Designing a minibinder against a Brevibacillus C39 family peptidase

Our target is a C39 family peptidase from Brevibacillus, possibly just one domain of the full protein. The site combines a helix bearing aromatic and charged side chains, a neighboring pair of tryptophans, and a largely hydrophobic helix near the end of the chain.

Here is the target: MKGFEQETSYWCGPATVKQVLHYINGSSKSQKSYAKELGTTTDGTDFSLIDDVLNDNQSKNKYVYTTHDSDQKYKFLDKIEYGIEHDYPVVLDLSIKPEYMPLYKKAVKGHILNASGYDWRDWELRLTDPFDQGGRGVTLGNTWHPADGVWKQIKIILEVQSFGNRHPWGLLASRM

And here is the starting binder, 80 residues long: HLTRDQKFFNVYRRVSRAVEALLAELGNPSDEQTVSAVRELVKTFTPEEKRIFRMLLDQGRAYLAYMATPEGQERARRGQ

A model of the two together, with the target as the first chain:
């Protein structure tokens, strides 16, 4: 997946939006343009606004906001696979720790990037990270990480909606 | 060669995707016709697949209950 290095230390949101829309559309606006749409400040990007901006800039599918409880690892992994298999990269909000993602030498709090690949044989996820930690060129772009490590640090994802309602299992459970 | 995670994830995906595909095809999961179609699908499941189906229903029910609270609505919107 084509990566774009974040132009400032607080633009992981705008850069990730640019990466995803560039993949989907074959073209994209500047990171500055997406920073304006997202209302990004020196405090970063409000993750809750990213789905609206993605859906305003492509109409082939709908990104939806999803949280996961500690017992939902396989739901998380399945949604990652589904998005990637349908050419809709999955946007992640991670609290990165080197313990779980060793390519990072320092923690990165509240980091926004996207998943772009999976390997269930090696139990890994490929992430596309706009952040070059310490200018080392090690974390930037497409890198592989332990799937369990990514899961341990995940807060929220944006996934493509696979059906026409927002809470299919909950609605189903109410009638069964 | 397959780990416990790989084995469980394979069964999980089979159940989750089969049910979600049926719901997407038939539309509103609140409809009795849709519920009946899901029940017919579940009759084809192994005991392990049925257990995972029940787990997914329980998780969906808990999610809706949490989302009905002010805290749940704010957390889902804010992503925290």

The binder's first helix lies along target Tyr74, Asp78 and Glu81 and reaches Trp120 and Trp123. Its second and third helices meet the stretch around target Trp169 and Leu172. All the structures and binding outcomes here are predictions, with no experimental measurement behind them. Each design edits the binder and is compared with the baseline, the best design so far.

With p.Arg77His, the binder is expected to bind about as tightly as before. Neither side chain, out in the fourth helix, keeps a lasting contact with the target, so there seems little to gain or lose. We keep the starting baseline.

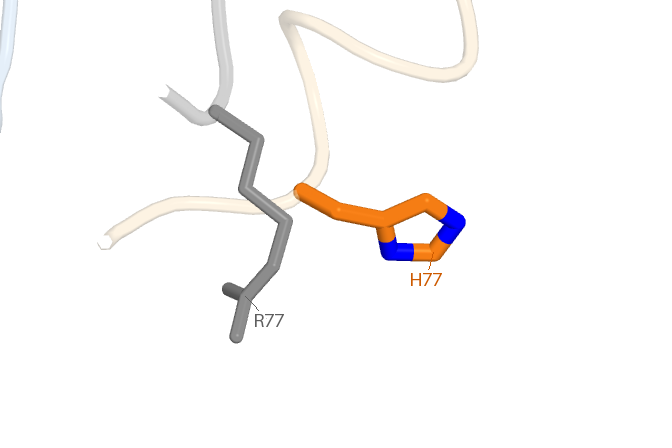
The p.Arg77His edit, with no target residue near enough to draw; close-ups show old side chains in gray, new ones in orange and target residues in blue. These views use one predicted model apiece and draw its polar contacts as dashes; some don't hold up in repeat predictions, and the text doesn't count them.

The p.Tyr12Gln variant is predicted to bind worse than the baseline. In the first helix, the tyrosine rests against target Tyr74, Lys75 and Asp78 and hydrogen-bonds to the Lys75 backbone. Glutamine retains only Tyr74, which suggests that the broad ring matters.

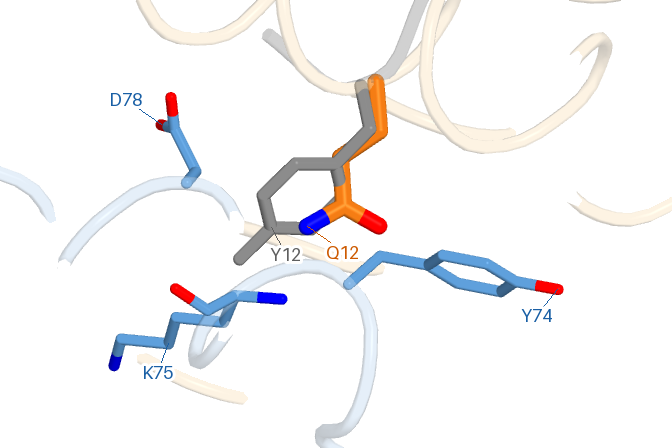
The p.Tyr12Gln edit with target Tyr74, Lys75 and Asp78.

For p.Gly60Glu, the predicted affinity improves on the baseline. Glycine, in the third helix, only grazes target Trp169 and Gly170, whereas glutamate lies against both and against Ala173. It forms no salt bridge, so the benefit probably comes from filling space. The binder's second helix also picks up target Leu171, while the preceding loop lets go of Leu171, Leu172 and Arg175. This becomes our baseline.

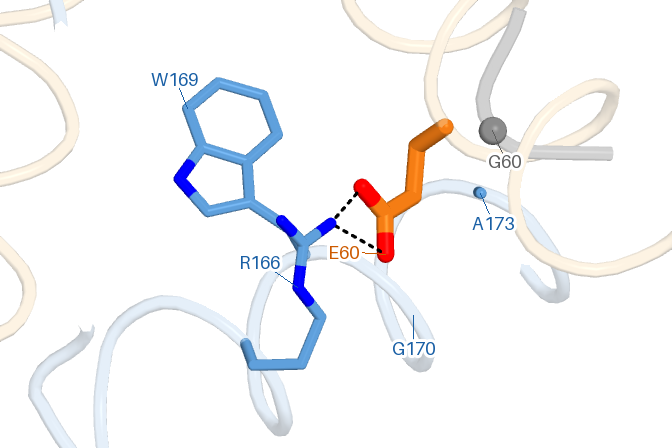
The p.Gly60Glu edit with target Arg166, Trp169, Gly170 and Ala173.

The computed binding call for p.Gln6Met + p.Ala76Ser is a loss. Binder Gln6 hydrogen-bonds to the backbone of target Trp120 and Arg121; methionine still touches Trp123 but cannot replace those bonds. Position 76 gives up only a faint contact with target Tyr65. I suspect the glutamine, though the edits aren't separated.

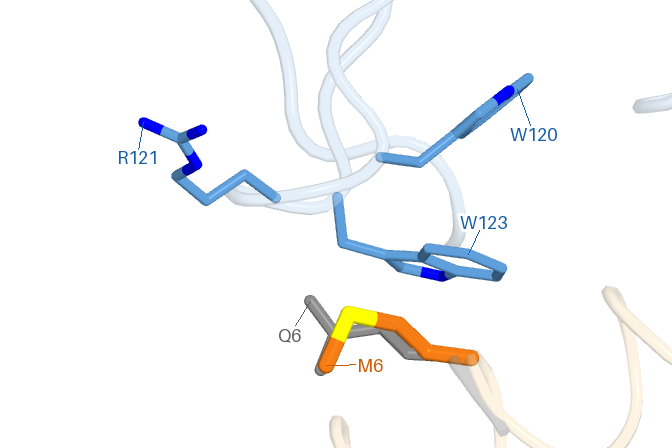
The p.Gln6Met edit with target Trp120, Arg121 and Trp123.

I'd call p.Phe8Lys + p.Thr34Tyr a loser for predicted binding. Lysine still meets target Tyr74, but puts a charge where a ring was. In the second helix, tyrosine extends the threonine's contact with target Leu171 to His167 and Leu172, while binder Glu20 loses its hydrogen bond to target Trp169. Either edit could be responsible.

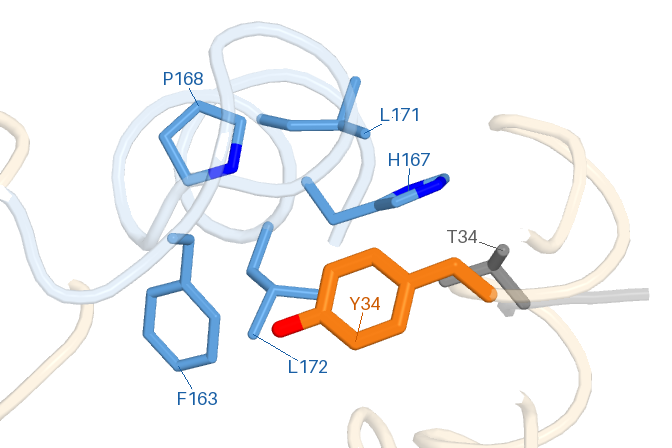
The p.Thr34Tyr edit with target His167, Pro168, Leu171 and Leu172.

If I had to sum up the prediction for p.Asp5Trp + p.Arg77Tyr, it'd be far worse. Binder Asp5 makes a salt bridge with target Lys73 and a hydrogen bond to Tyr74. Tryptophan trades these for nonpolar contact, and neighboring Gln6 loses its bonds to the target backbone. Since position 77 hardly engages the target, the disrupted polar network is the likelier cause.

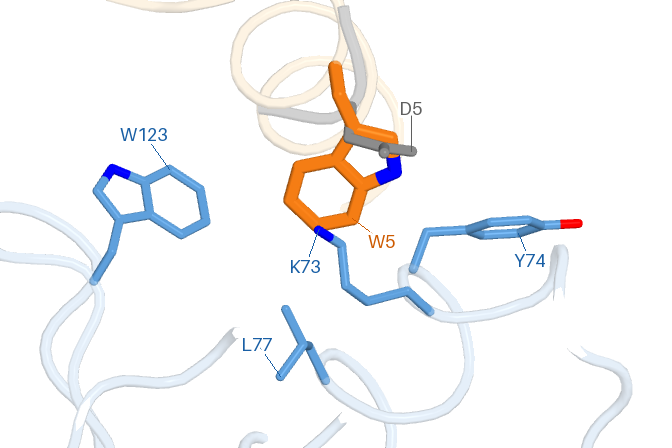
The p.Asp5Trp edit, old binder overlaid on the new pose, with target Lys73, Tyr74, Leu77 and Trp123.

With p.Tyr12Ile + p.Glu32Asp, the binder is expected to bind much less tightly. The shorter acid at 32 preserves the salt bridge to target Arg175. Isoleucine keeps target Tyr74 but loses Asp78, and the bond from binder Glu20 to target Trp169 disappears. Taken with the glutamine result, this hints that position 12 needs the tyrosine's reach.

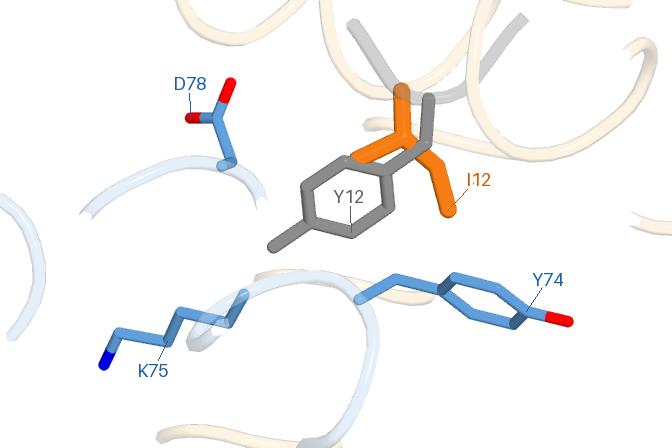
The p.Tyr12Ile edit with target Tyr74, Lys75 and Asp78.

The p.Phe8Met + p.Glu60Thr variant is predicted to bind better than the baseline. Methionine keeps a nonpolar contact with target Tyr74, and threonine holds Trp169 and Ala173 while releasing Gly170. The binder settles differently: its Tyr12 and Val15 now meet target Trp169, its Val19 moves from Trp169 to Pro168, and its Glu20 loses the bond to Trp169. A compact, uncharged residue may suit that tryptophan better, but neither edit can claim the credit alone. Both go into the new baseline.

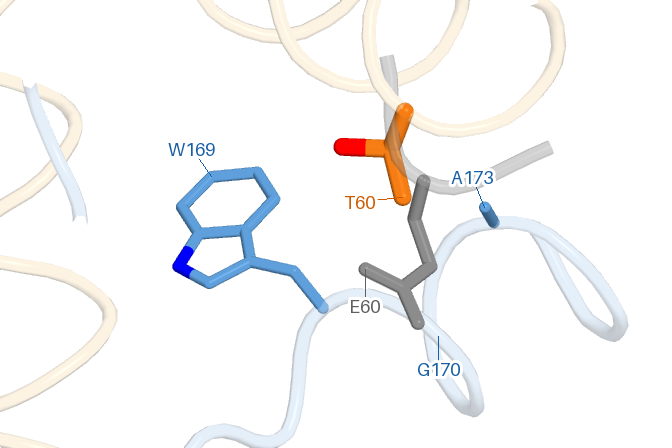
The p.Glu60Thr edit, old binder overlaid on the new pose, with target Trp169, Gly170 and Ala173.

For p.Val19Leu + p.Thr34Trp, the predicted affinity falls far below the baseline. Leucine, in the first helix, moves from target Pro168 to Trp169, and tryptophan meets Pro168 and Leu172 instead of Leu171. The binder repositions, and its Tyr12 and Val15 lose target Trp169. The added bulk may be displacing useful contacts.

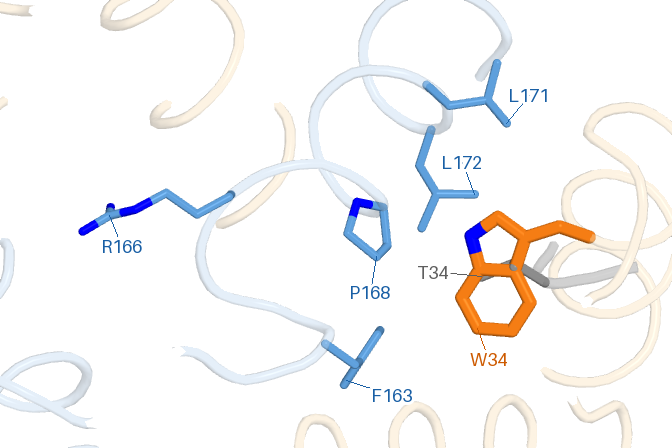
The p.Thr34Trp edit with target Arg166, Pro168, Leu171 and Leu172.

The computed binding call for p.Arg17Glu is a heavy loss. This first-helix arginine forms salt bridges with target Asp78 and Glu81, so glutamate would presumably turn attraction into repulsion. The variant can't be placed reliably on the target, which leaves its actual contacts unknown.

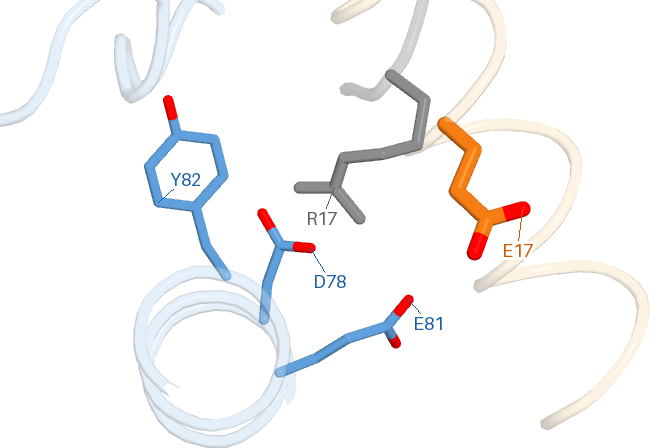
The p.Arg17Glu variant laid onto the baseline's pose, with target Asp78, Glu81 and Tyr82.

I'd call p.Thr34Trp, on its own, a big loser for predicted binding. The tryptophan keeps target Leu171, adds Pro168 and Leu172, and even hydrogen-bonds to the Pro168 backbone. But the binder moves: its Tyr12 and Val15 leave target Trp169, and its Arg17 loses the bridge to Glu81. The local gains apparently come at the expense of the wider fit.

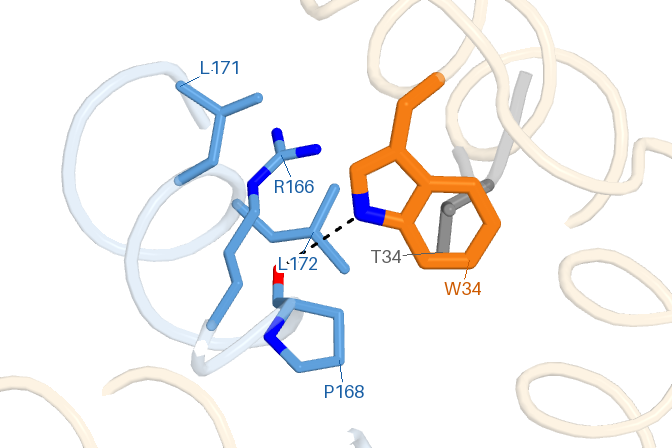
The p.Thr34Trp edit with target Arg166, Pro168, Leu171 and Leu172.

Summing up p.Arg61Leu, the prediction is far worse. From the third helix, arginine lies against target Ala173 and hydrogen-bonds to the backbone of Ala173 and Met176. Leucine makes no such bonds and only brushes Ala173, while binder Tyr63 loses its bond to target Asp69. This helix seems less securely seated.

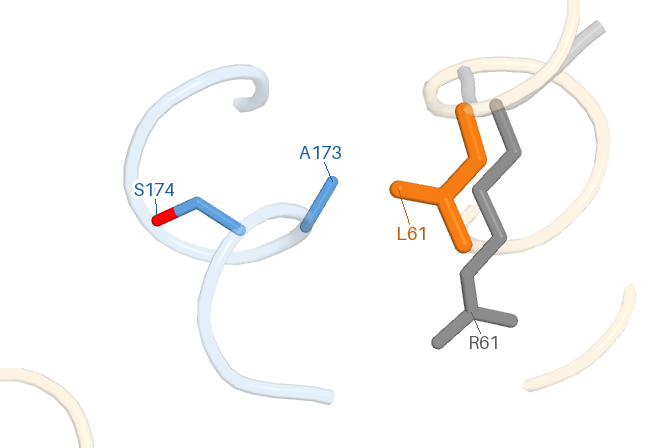
The p.Arg61Leu edit, old binder overlaid on the new pose, with target Ala173 and Ser174.

With p.Met8Lys, the binder is expected to bind far less tightly. Both side chains touch target Tyr74, so that contact doesn't explain it. Further along, binder Tyr12 and Val15 lose target Trp169, and Val19 returns to it from Pro168. Both designs with lysine here fare poorly, so a positive charge may be unwelcome beside Tyr74.

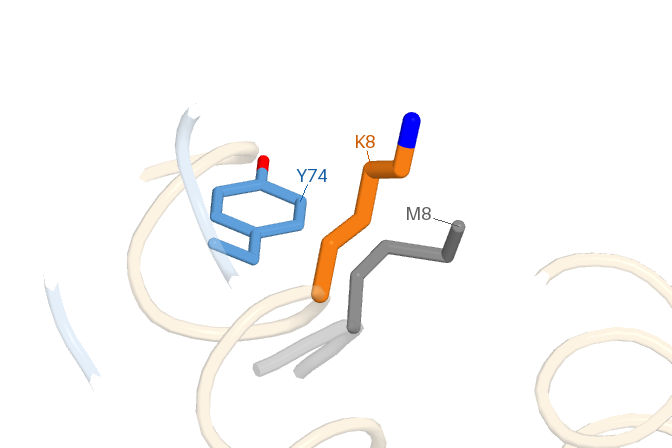
The p.Met8Lys edit with target Tyr74.

The p.Gly79Phe variant is predicted to bind about as well as the baseline. Near the binder's end, phenylalanine turns a glancing contact with target Thr67 into a fuller one. Binder Tyr12 gains target His167, and Leu23 loses Gly164. Extra contact at this edge seems to buy little, and the baseline stays.

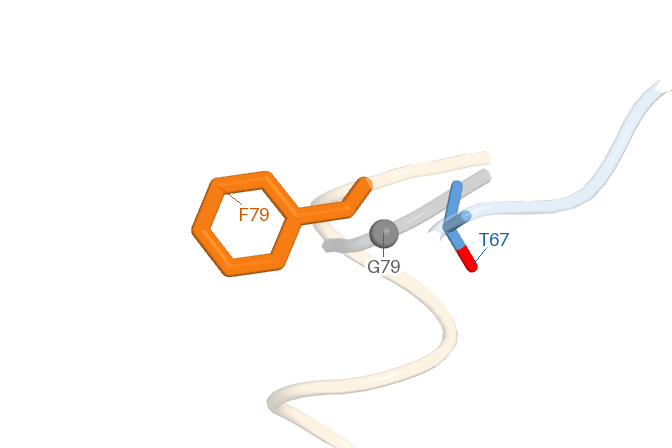
The p.Gly79Phe edit with target Thr67.

For p.Tyr63Asn + p.Tyr66Met, the predicted affinity drops steeply. Binder Tyr63, in the third helix, covers target Asp69, Asp71 and Gln72 and hydrogen-bonds to Asp69. Asparagine bonds to Gln72 and the Thr67 backbone instead, but gives up that coverage. Position 66 is marginal either way. The binder reorients, and its Tyr12 and Val15 again leave target Trp169. The ring at 63 is my suspect, though it isn't tested alone.

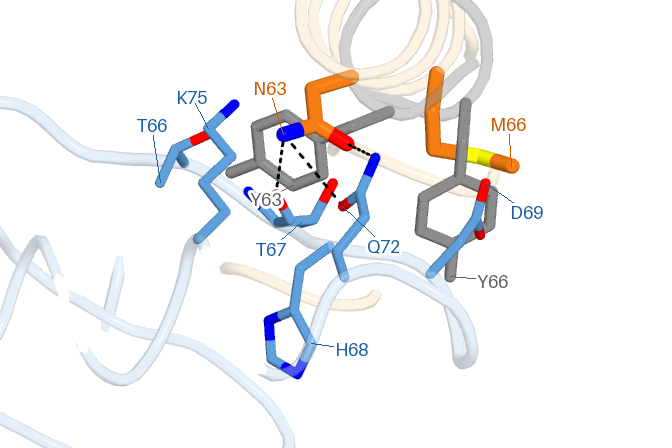
The p.Tyr63Asn + p.Tyr66Met edits, old binder overlaid on the new pose, with target Thr67, Asp69 and Gln72.

The computed binding call for p.Leu23Ala + p.Arg61Ile is essentially no change. Alanine, in the first helix, keeps target Arg166 but loses Gly164. Isoleucine forfeits the arginine's backbone bonds yet stays against Ala173, and binder Arg54 now bonds to the target's Met176 backbone. So Arg61 is not indispensable. The retained contact and substitute bond may explain the contrast with leucine, although the alanine could contribute too. The baseline is unchanged.

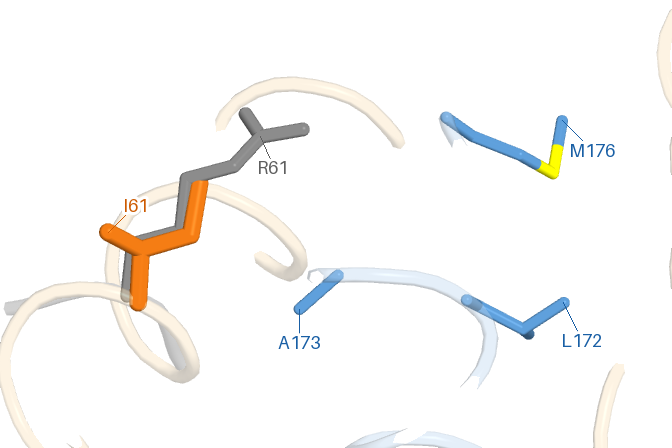
The p.Arg61Ile edit with target Leu172, Ala173 and Met176.

The best design overall therefore carries p.Phe8Met + p.Gly60Thr, having reached threonine by way of glutamate. It is predicted to bind far better than the start, with a confidently modelled interface.

Here is its sequence: HLTRDQKMFNVYRRVSRAVEALLAELGNPSDEQTVSAVRELVKTFTPEEKRIFRMLLDQTRAYLAYMATPEGQERARRGQ

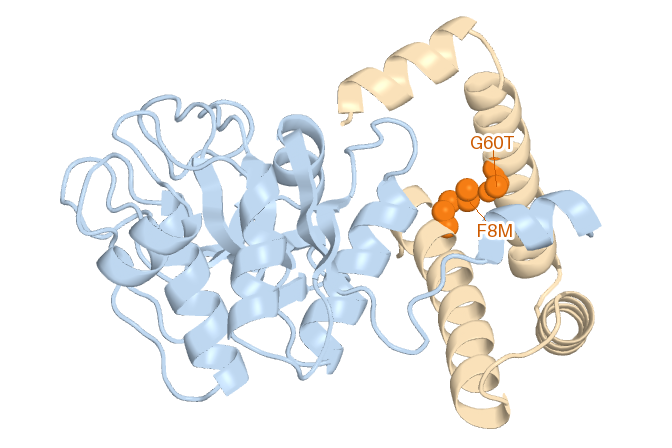
The final complex, with the target in pale blue, the binder in pale orange and side chains that differ from the start as orange spheres.

So what does this target want? Along the binder's first helix, the predictions favor polar partners at the tip: Asp5 for target Lys73, and Gln6 for the backbone of Trp120 and Arg121. They favor a nonpolar residue at 8, the ring of Tyr12, and a positive Arg17 facing target Asp78 and Glu81. Binder Phe9, never varied, also sits among the target's aromatic residues.

Around target Trp169, they favor a side chain at 60 over glycine, with threonine in the best design, and a fit that brings binder Tyr12 and Val15 against that tryptophan. Position 34 does best staying small, position 61 staying in contact with target Ala173, and position 63 probably keeping its tyrosine. They argue against lysine at 8, an acid at 17, large rings at 34 and leucine at 61, and they show little reward for the edits tried near the binder's tail.